# Changing a minibinder against an Umboniibacter FMN reductase

The target is an NAD(P)H-dependent FMN reductase from Umboniibacter, possibly one domain of the full protein. The site spans a helix near the start of the chain, a helix near its end, and adjoining loops. The binder has 78 residues and meets this surface with two helices.

Target sequence: MKILAFGASSSSTSINQQFACFTASAIADSFTAVSLKDFDCPLYSADEEAANGIPENALQFLGLINEADLLIISFAEHNGSYTAAYKNLFDWMSRHQQKVFSEKRVVLLATSPGPGGAQNVLKQAEASMPFFGASVLASFSLPSFYTSFSAEAFKLVTDEHFQRFDVFTTSVIEQL

Starting binder: MSEEERRKEELKKRFAEAKKERLKVSGELRERIRELKREAEENGGAPSEKLEEVRRLRYRLMEIWDEIGRLYKELYMQ

Structure prediction before any mutation:
Amino acid sequence: MKILAFGASSSSTSINQQFACFTASAIADSFTAVSLKDFDCPLYSADEEAANGIPENALQFLGLINEADLLIISFAEHNGSYTAAYKNLFDWMSRHQQKVFSEKRVVLLATSPGPGGAQNVLKQAEASMPFFGASVLASFSLPSFYTSFSAEAFKLVTDEHFQRFDVFTTSVIEQL
Amino acid sequence: MSEEERRKEELKKRFAEAKKERLKVSGELRERIRELKREAEENGGAPSEKLEEVRRLRYRLMEIWDEIGRLYKELYMQ
């Protein structure tokens, strides 16, 4: 089974990248992790597409998606929605393949420094993924990342989030 | 096979074993919690022996998750 994991953020210190990798490590013995920062694309516009076509970085990222059996995506939330980096990459990929996640099983995550846990972007992703061909296996929001998760120890540190996460990952594994 | 390759293979084996043990302990913990809840509802209280068993399984589960994190870091974050 080929698993692709990424944070839907271009930050080099992305908490969502860390959470995506942590979750993938719990579910599988191996996975491919990628960072959006390595797939920069110009801002999508019809004029840009007409002039220069679809960026190679978007086609390469879509290729990784198409090769995967399972996607593990952790969404950062900017102003109640997706990051500009994720949305831009997604829009470019959709120009080549409208069903960006065609026949993919997806595990949707979100985390934030604050108590909201990026729930708005997570709900937006859950609602939209089927329209782009994905089967959503499960979703999980981790509030208060810096007090809930230790990057140094690579583990969840609060008992209630730990218990929720254990149940969540077990449910995902049972569906594989 | 080099010594480093052999060491990585042993770490990958321990990593996979820890994840299998997590599933076993997680399942046992959930079963004991269901039993505890059922007995509390039927008898108006839970026996202290069963409460202690749940506590031990929870700590064991936490220890396994700690090991998973350490092994991942050693395998993939160096």

All structures and outcomes here are computed predictions, and real binding may differ. Each round is compared with the parent sequence, the best design up to that point. Changes are always made in the binder.

## Round 1: Lys19Leu

Lys19, in helix 1, hydrogen-bonds to the target backbone at Ser25 and Ala28, lies against Ala26 and Asp29, and forms a salt bridge with Asp29. Replacing it with leucine is predicted to impair binding, so the parent stays. Leu19 touches target Ala26, Ala28 and Asp29, but a hydrocarbon side chain cannot supply the lost polar bonds, which probably explains the drop.

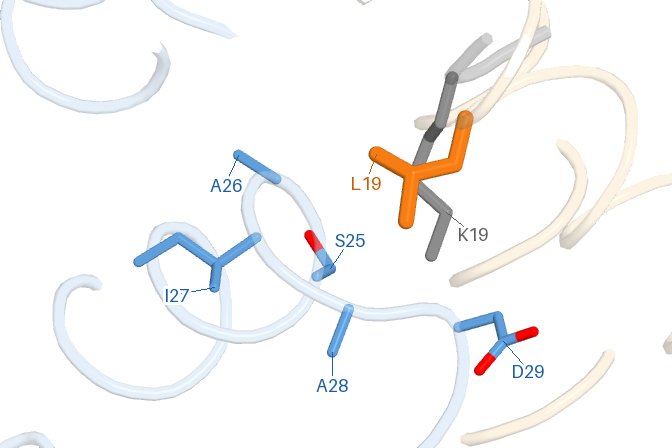
Lys19Leu beside target Ser25 to Asp29, with the old side chain gray, the new one orange and target residues blue. Each close-up shows one of several predicted models, with close polar atoms joined by dashes; the text counts only contacts that most of the models share.

## Round 2: Phe15Tyr

Phe15, one turn earlier in helix 1, rests on target Ser25. With tyrosine here, the design ranks about level with the parent and is not kept. Tyr15 only grazes Ser25, and its hydroxyl finds no partner on the target.

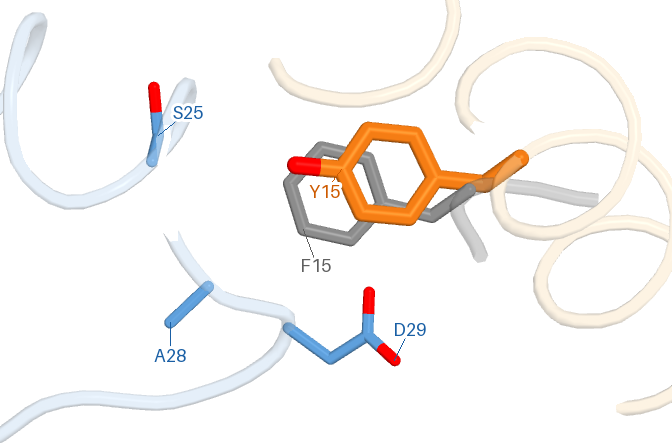
Phe15Tyr with target Ser25, Ala28 and Asp29.

## Round 3: Met62Arg

Met62, in helix 2, lies against target Phe162. The arginine variant scores above the parent and replaces it. Arg62 keeps the Phe162 contact and adds a salt bridge to target Asp159. Its long stem probably stands in for methionine while its charged tip reaches the nearby acid.

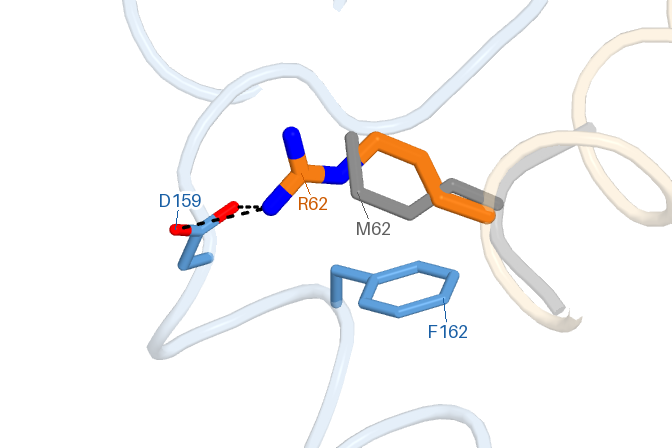
Met62Arg with target Asp159 and Phe162.

## Round 4: Arg58Trp and Trp65Phe

Both positions are in helix 2. Arg58 brushes target Gln163, while Trp65 contacts target Phe22, Ala26, Phe162, Phe165, Asp166 and Thr169 and hydrogen-bonds to Asp166. The pair ranks lower and is dropped.

Trp58 spreads over target Asp159, Phe162 and Gln163. Phe65, however, loses Phe22, Ala26, Thr169 and the hydrogen bond. The smaller ring is a plausible cause, though this round cannot separate the changes.

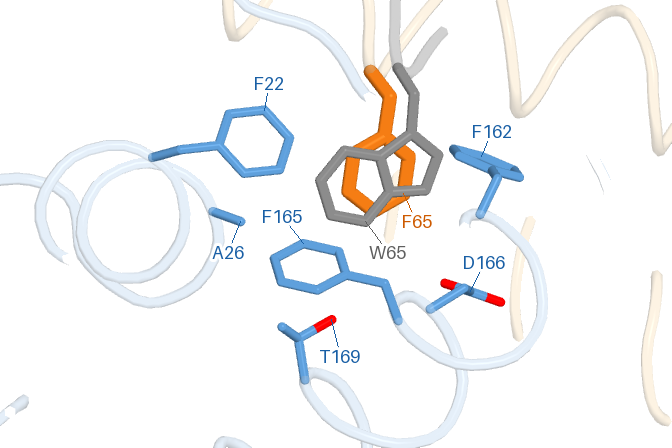
Trp65Phe among target Phe22, Ala26, Phe162, Phe165, Asp166 and Thr169.

## Round 5: Lys19Leu

Leucine is tried at position 19 with Arg62 now present. The lysine it replaces still bonds to the target's Ser25 and Ala28 backbone and to Asp29. The design scores far below the parent and is discarded. Leu19 again makes only packing contacts, and binder Arg22 trades a backbone hydrogen bond at target Asp166 for one at Ala26. The missing polar bonds remain the likely cause.

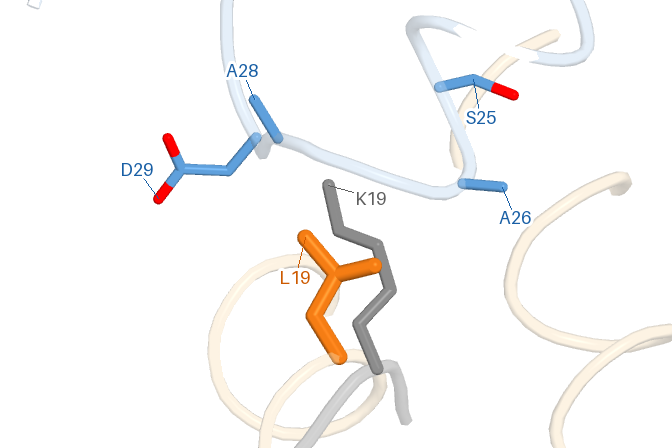
Lys19Leu with target Ser25, Ala26, Ala28 and Asp29.

## Round 6: Lys19His

Histidine, a polar ring, replaces the same lysine and its links to target Ser25, Ala28 and Asp29. This is predicted to impair binding severely, and the parent stands. His19 touches only target Ala26, and binder Arg22 loses its hydrogen bonds to target Thr170 and the Asp166 backbone. Polarity alone seems insufficient, as histidine is shorter than lysine and usually uncharged.

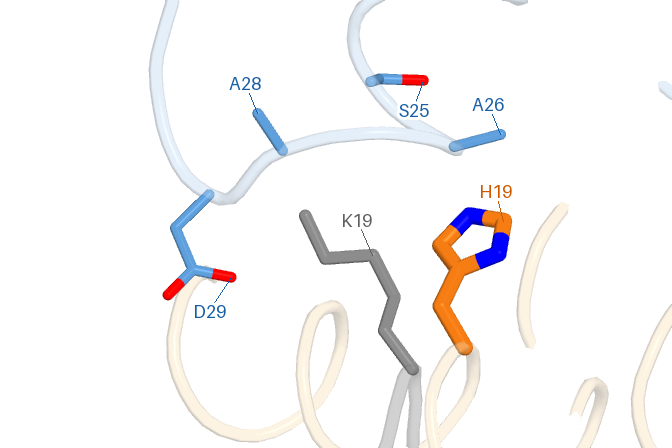
Lys19His with target Ser25, Ala26, Ala28 and Asp29.

## Round 7: Asp66Asn

Asp66, in helix 2, lies against target Lys155 and forms a salt bridge with it. Swapping it for neutral asparagine leaves the ranking essentially unchanged, and Asp66 is retained. Asn66 has little contact with Lys155, so the bridge appears to contribute little, as is common for charge pairs exposed to water.

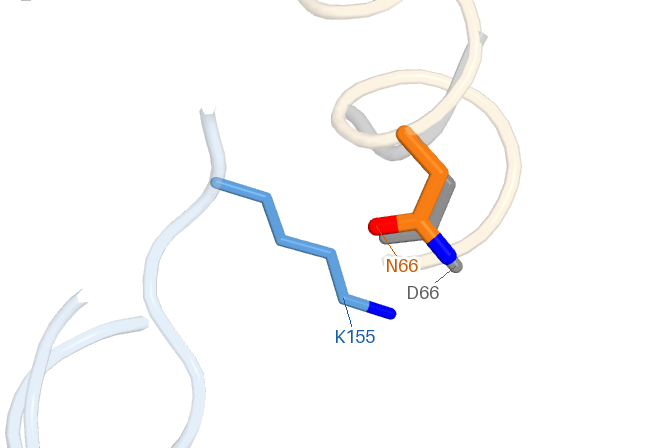
Asp66Asn beside target Lys155.

## Round 8: Phe15Trp

Phe15, whose ring sits on target Ser25, becomes tryptophan. The change is predicted to improve binding and joins the parent sequence. Trp15 keeps Ser25 and also reaches target Asp29. The fused rings probably cover surface that neither phenylalanine nor tyrosine covers well.

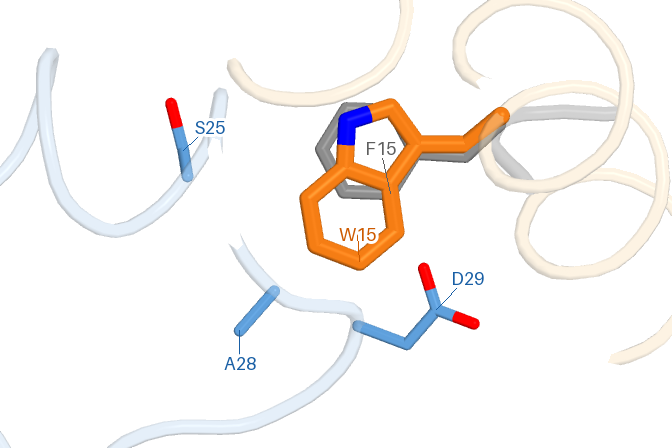
Phe15Trp with target Ser25, Ala28 and Asp29.

## Round 9: Trp65Tyr

Tyrosine replaces Trp65, which touches target Phe22, Phe162, Phe165 and their neighbours and hydrogen-bonds to Asp166. The variant ranks lower and is set aside.

Tyr65 hydrogen-bonds to target Asp166 and Thr169 but, like Phe65, fails to reach Phe22. Binder Trp15 and Lys19 also lose some contacts. Filling this aromatic patch seems to matter more than adding a polar bond.

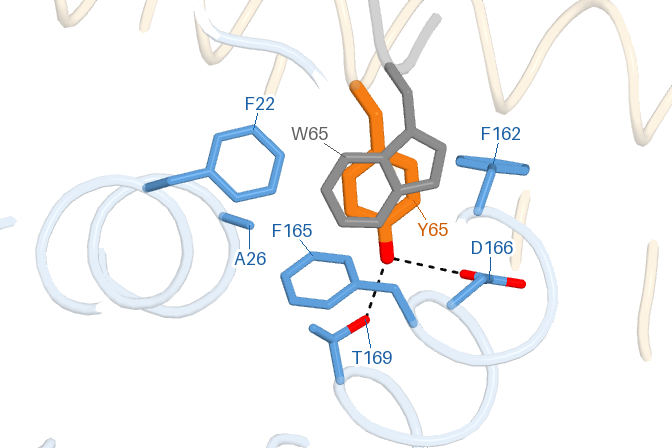
Trp65Tyr among target Phe22, Ala26, Phe162, Phe165, Asp166 and Thr169.

## Round 10: Lys19Leu

With Trp15 now alongside, leucine again replaces the lysine bonded to target Ser25, Ala28 and Asp29. It scores below the parent, which keeps Lys19. Leu19 sits against target Ala26, Ala28 and Asp29, while binder Trp15 gains a hydrogen bond to the target's Ser25 backbone and a contact with Phe31. These additions apparently cannot make up for the lysine.

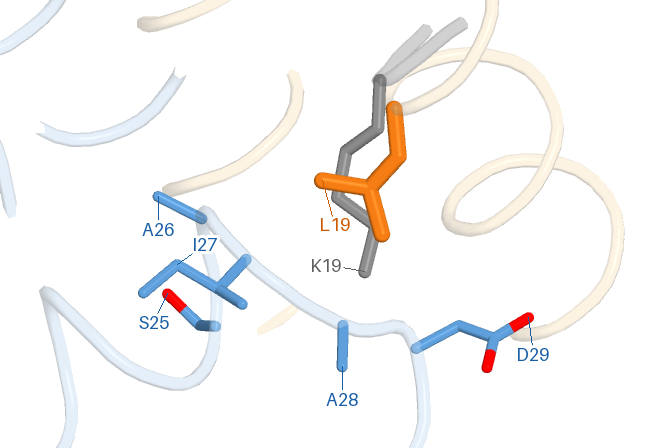
Lys19Leu with target Ser25 to Asp29.

## Round 11: Arg22Asn

Arg22, in helix 1, forms a salt bridge with target Asp166 and hydrogen-bonds to its backbone and to Thr169 and Thr170. Asparagine here ranks far lower and is rejected. The binder can no longer be placed reliably, so new contacts cannot be read. A short, neutral side chain presumably cannot span the same partners.

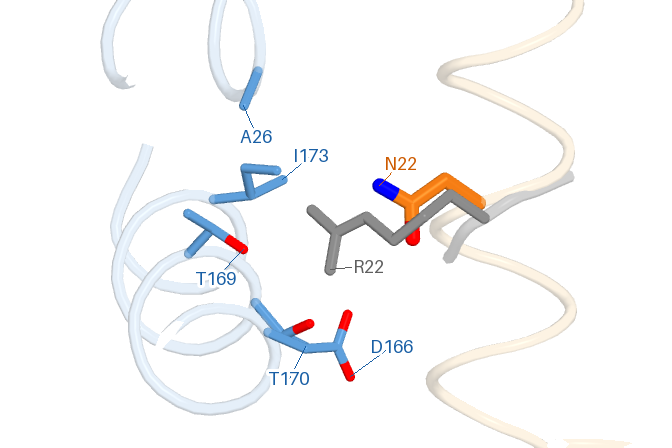
Arg22Asn with target Ala26, Asp166, Thr169, Thr170 and Ile173.

## Round 12: Lys19Tyr and Lys73Ile

Lys19 bonds to target Ser25, Ala28 and Asp29. Lys73, late in helix 2, hydrogen-bonds to the target's Glu152 backbone and touches Glu152 and Phe154. Together the changes are predicted to impair binding greatly, and neither is kept.

Tyr19 shifts to target Ile27 and Ile173, while Ile73 rests on target Ala153 and Phe154. Both give up their polar bonds. Earlier rounds make position 19 a suspect, but the share due to Ile73 is unknown.

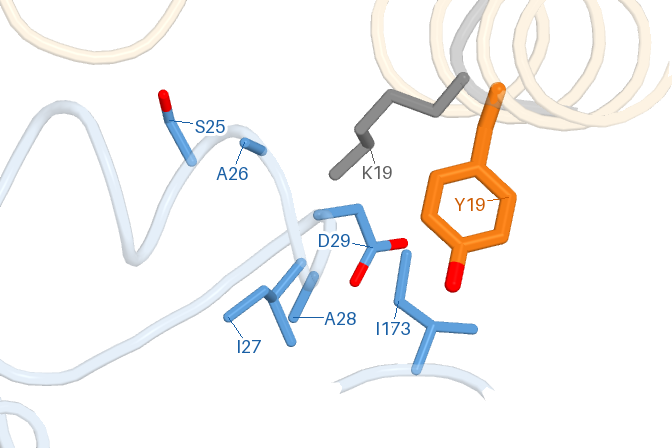
Lys19Tyr with target Ser25 to Asp29 and Ile173.

## Round 13: Tyr72Asn

Tyr72, in helix 2, lies against target Ser25, Phe31 and Phe154. The asparagine variant falls far below the parent in score and is dropped. Asn72 hydrogen-bonds to Ser25 and still touches Phe154, but loses Phe31, and binder Arg22 and Trp65 lose their hold on target Thr169. A small amide is probably a poor substitute for a ring between phenylalanines.

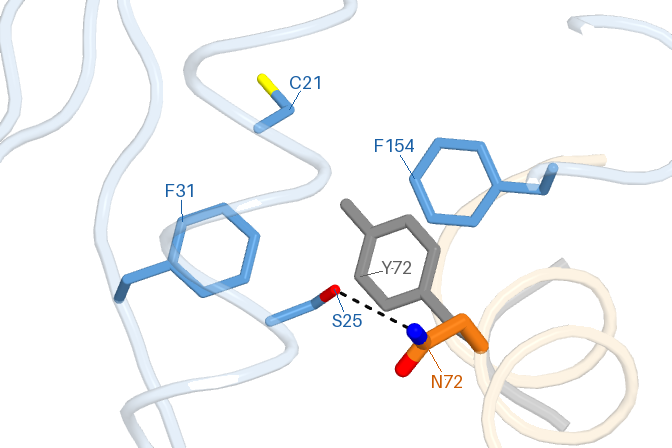
Tyr72Asn with target Cys21, Ser25, Phe31 and Phe154.

## Round 14: Arg22Gly and Tyr72Met

Glycine replaces Arg22, the partner of target Asp166, Thr169 and Thr170. Methionine replaces Tyr72, which meets target Ser25, Phe31 and Phe154. This design ranks far lower, leaving the parent in place, and its binding mode is uncertain. Glycine removes the arginine's bonds and can destabilize a helix, so the result says little about methionine alone.

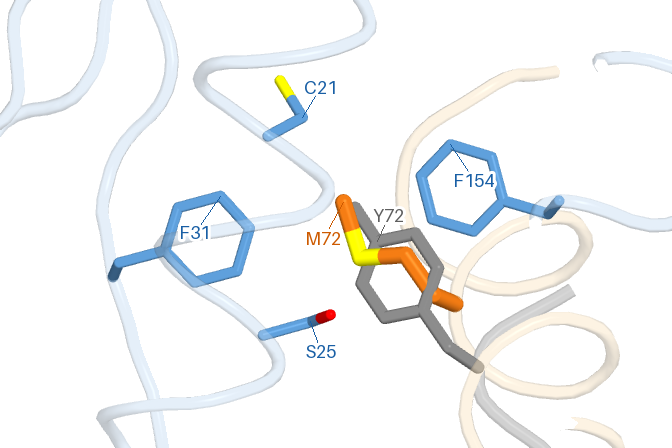
Tyr72Met with target Cys21, Ser25, Phe31 and Phe154.

## Round 15: Lys19Ala and Leu61Met

Alanine replaces the lysine that links to target Ser25, Ala28 and Asp29, and methionine replaces Leu61, which lies on target Phe162 and Asp166 from helix 2. The pair scores far below the parent and is not carried forward. No dependable arrangement of the complex emerges. Losing Lys19 could be enough to explain this, though Met61 is not tested alone.

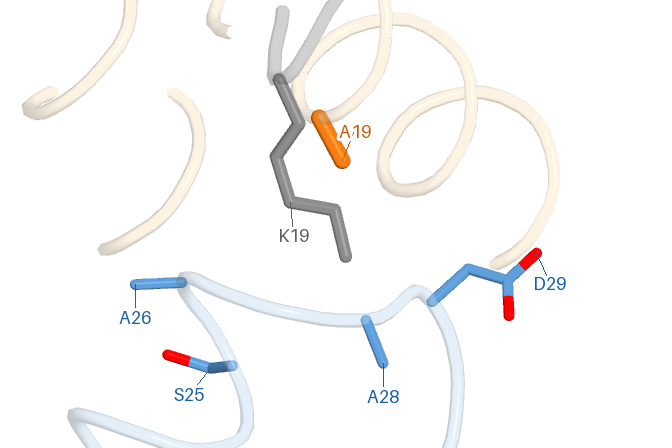
Lys19Ala with target Ser25, Ala26, Ala28 and Asp29.

## Round 16: Trp15Phe and Arg58Tyr

Trp15, which covers target Ser25 and Asp29, returns to phenylalanine, and Arg58, which touches target Gln163, becomes tyrosine. The design scores about the same as the parent, which is retained.

Phe15 loses Asp29. Tyr58 hydrogen-bonds to target Asp159 and lies against Asp159, Phe162 and Gln163. Given round 8, a gain at position 58 may offset a loss at 15, but tyrosine is not tested separately.

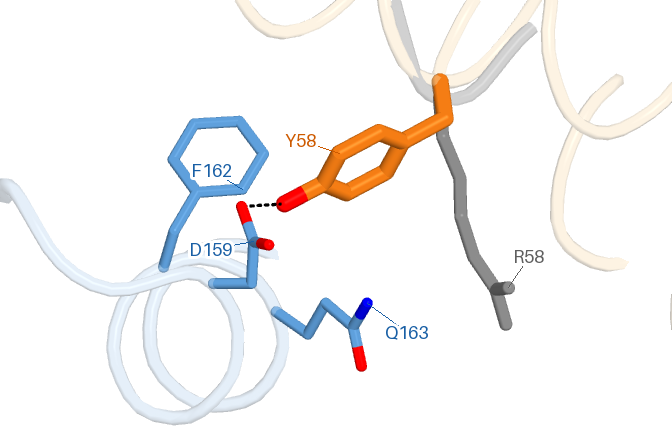
Arg58Tyr with target Asp159, Phe162 and Gln163.

## Round 17: Lys19Pro and Met77Asn

Proline replaces Lys19, with its bonds to target Ser25, Ala28 and Asp29. Asparagine replaces Met77, which touches target Phe154 from the binder's tail. The combination is predicted to impair binding severely and is discarded. The binder's position is too uncertain to assign contacts. Proline removes the charge and probably distorts helix 1, and any effect of Asn77 cannot be separated from this.

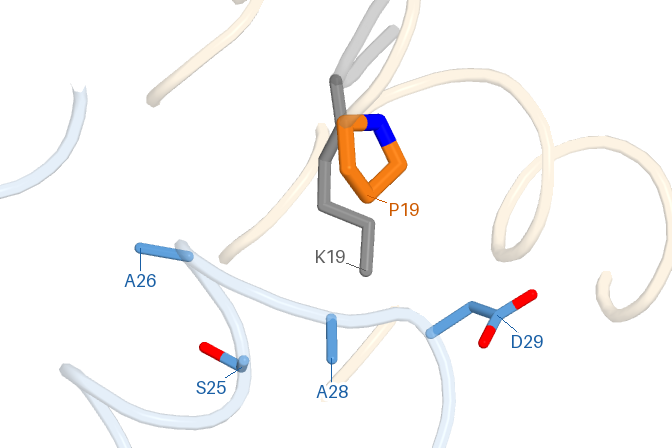
Lys19Pro with target Ser25, Ala26, Ala28 and Asp29.

## Round 18: Gly27Arg and Arg30Gln

Both positions are in helix 1. Gly27 has no consistent contact with the target, and Arg30 only skims target Thr170. The pair ranks higher and becomes the parent sequence.

Arg27 forms a salt bridge with target Glu174, and Gln30 settles against target Val167. Binder Arg22 loses its hydrogen bonds to target Thr169 and the Asp166 backbone, and binder Tyr72 loses target Phe31. The new contacts, perhaps helped by a steadier helix without glycine, seem to outweigh these losses, though neither change can be credited alone.

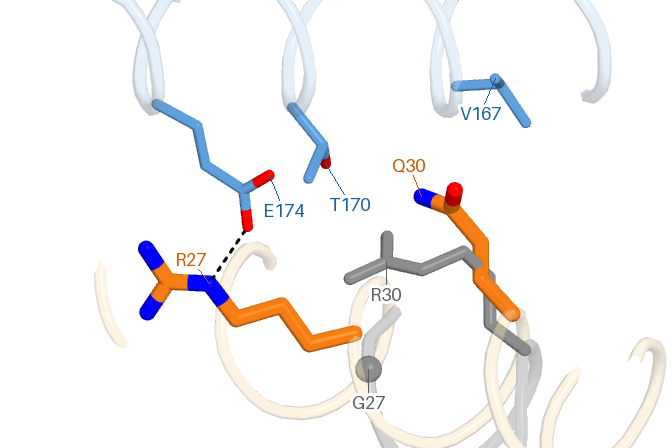
Gly27Arg and Arg30Gln with target Val167, Thr170 and Glu174.

## The best design

The best design carries Phe15Trp, Gly27Arg, Arg30Gln and Met62Arg. It ranks far higher than the starting binder, and its interface is predicted with confidence.

Final binder: MSEEERRKEELKKRWAEAKKERLKVSRELQERIRELKREAEENGGAPSEKLEEVRRLRYRLREIWDEIGRLYKELYMQ

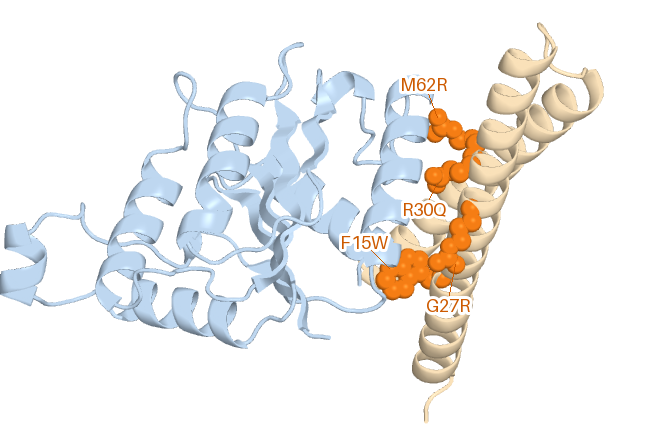
The final complex, with the target pale blue, the binder pale orange and side chains that differ from the start as orange spheres.

## What this target wants

The predictions favor large aromatic side chains on the target's phenylalanines, flanked by long, positively charged ones. Binder Trp65 fills the patch around target Phe22, Phe162 and Phe165, and Tyr72 covers target Ser25 and Phe154. Binder Lys19 bonds to target Asp29 and nearby backbone, while Arg22 holds target Asp166 and Thr170.

Around these positions, the predictions favor tryptophan at binder position 15 and arginine at 62, facing target Asp159. Arg27, facing target Glu174, is supported only together with Gln30. The charge on binder Asp66 appears dispensable.

The changes to avoid, by these predictions, are smaller side chains at binder positions 65 and 72, shortening Arg22, and replacing Lys19 with an uncharged residue. Added packing or a new hydrogen bond does not appear to repay those losses.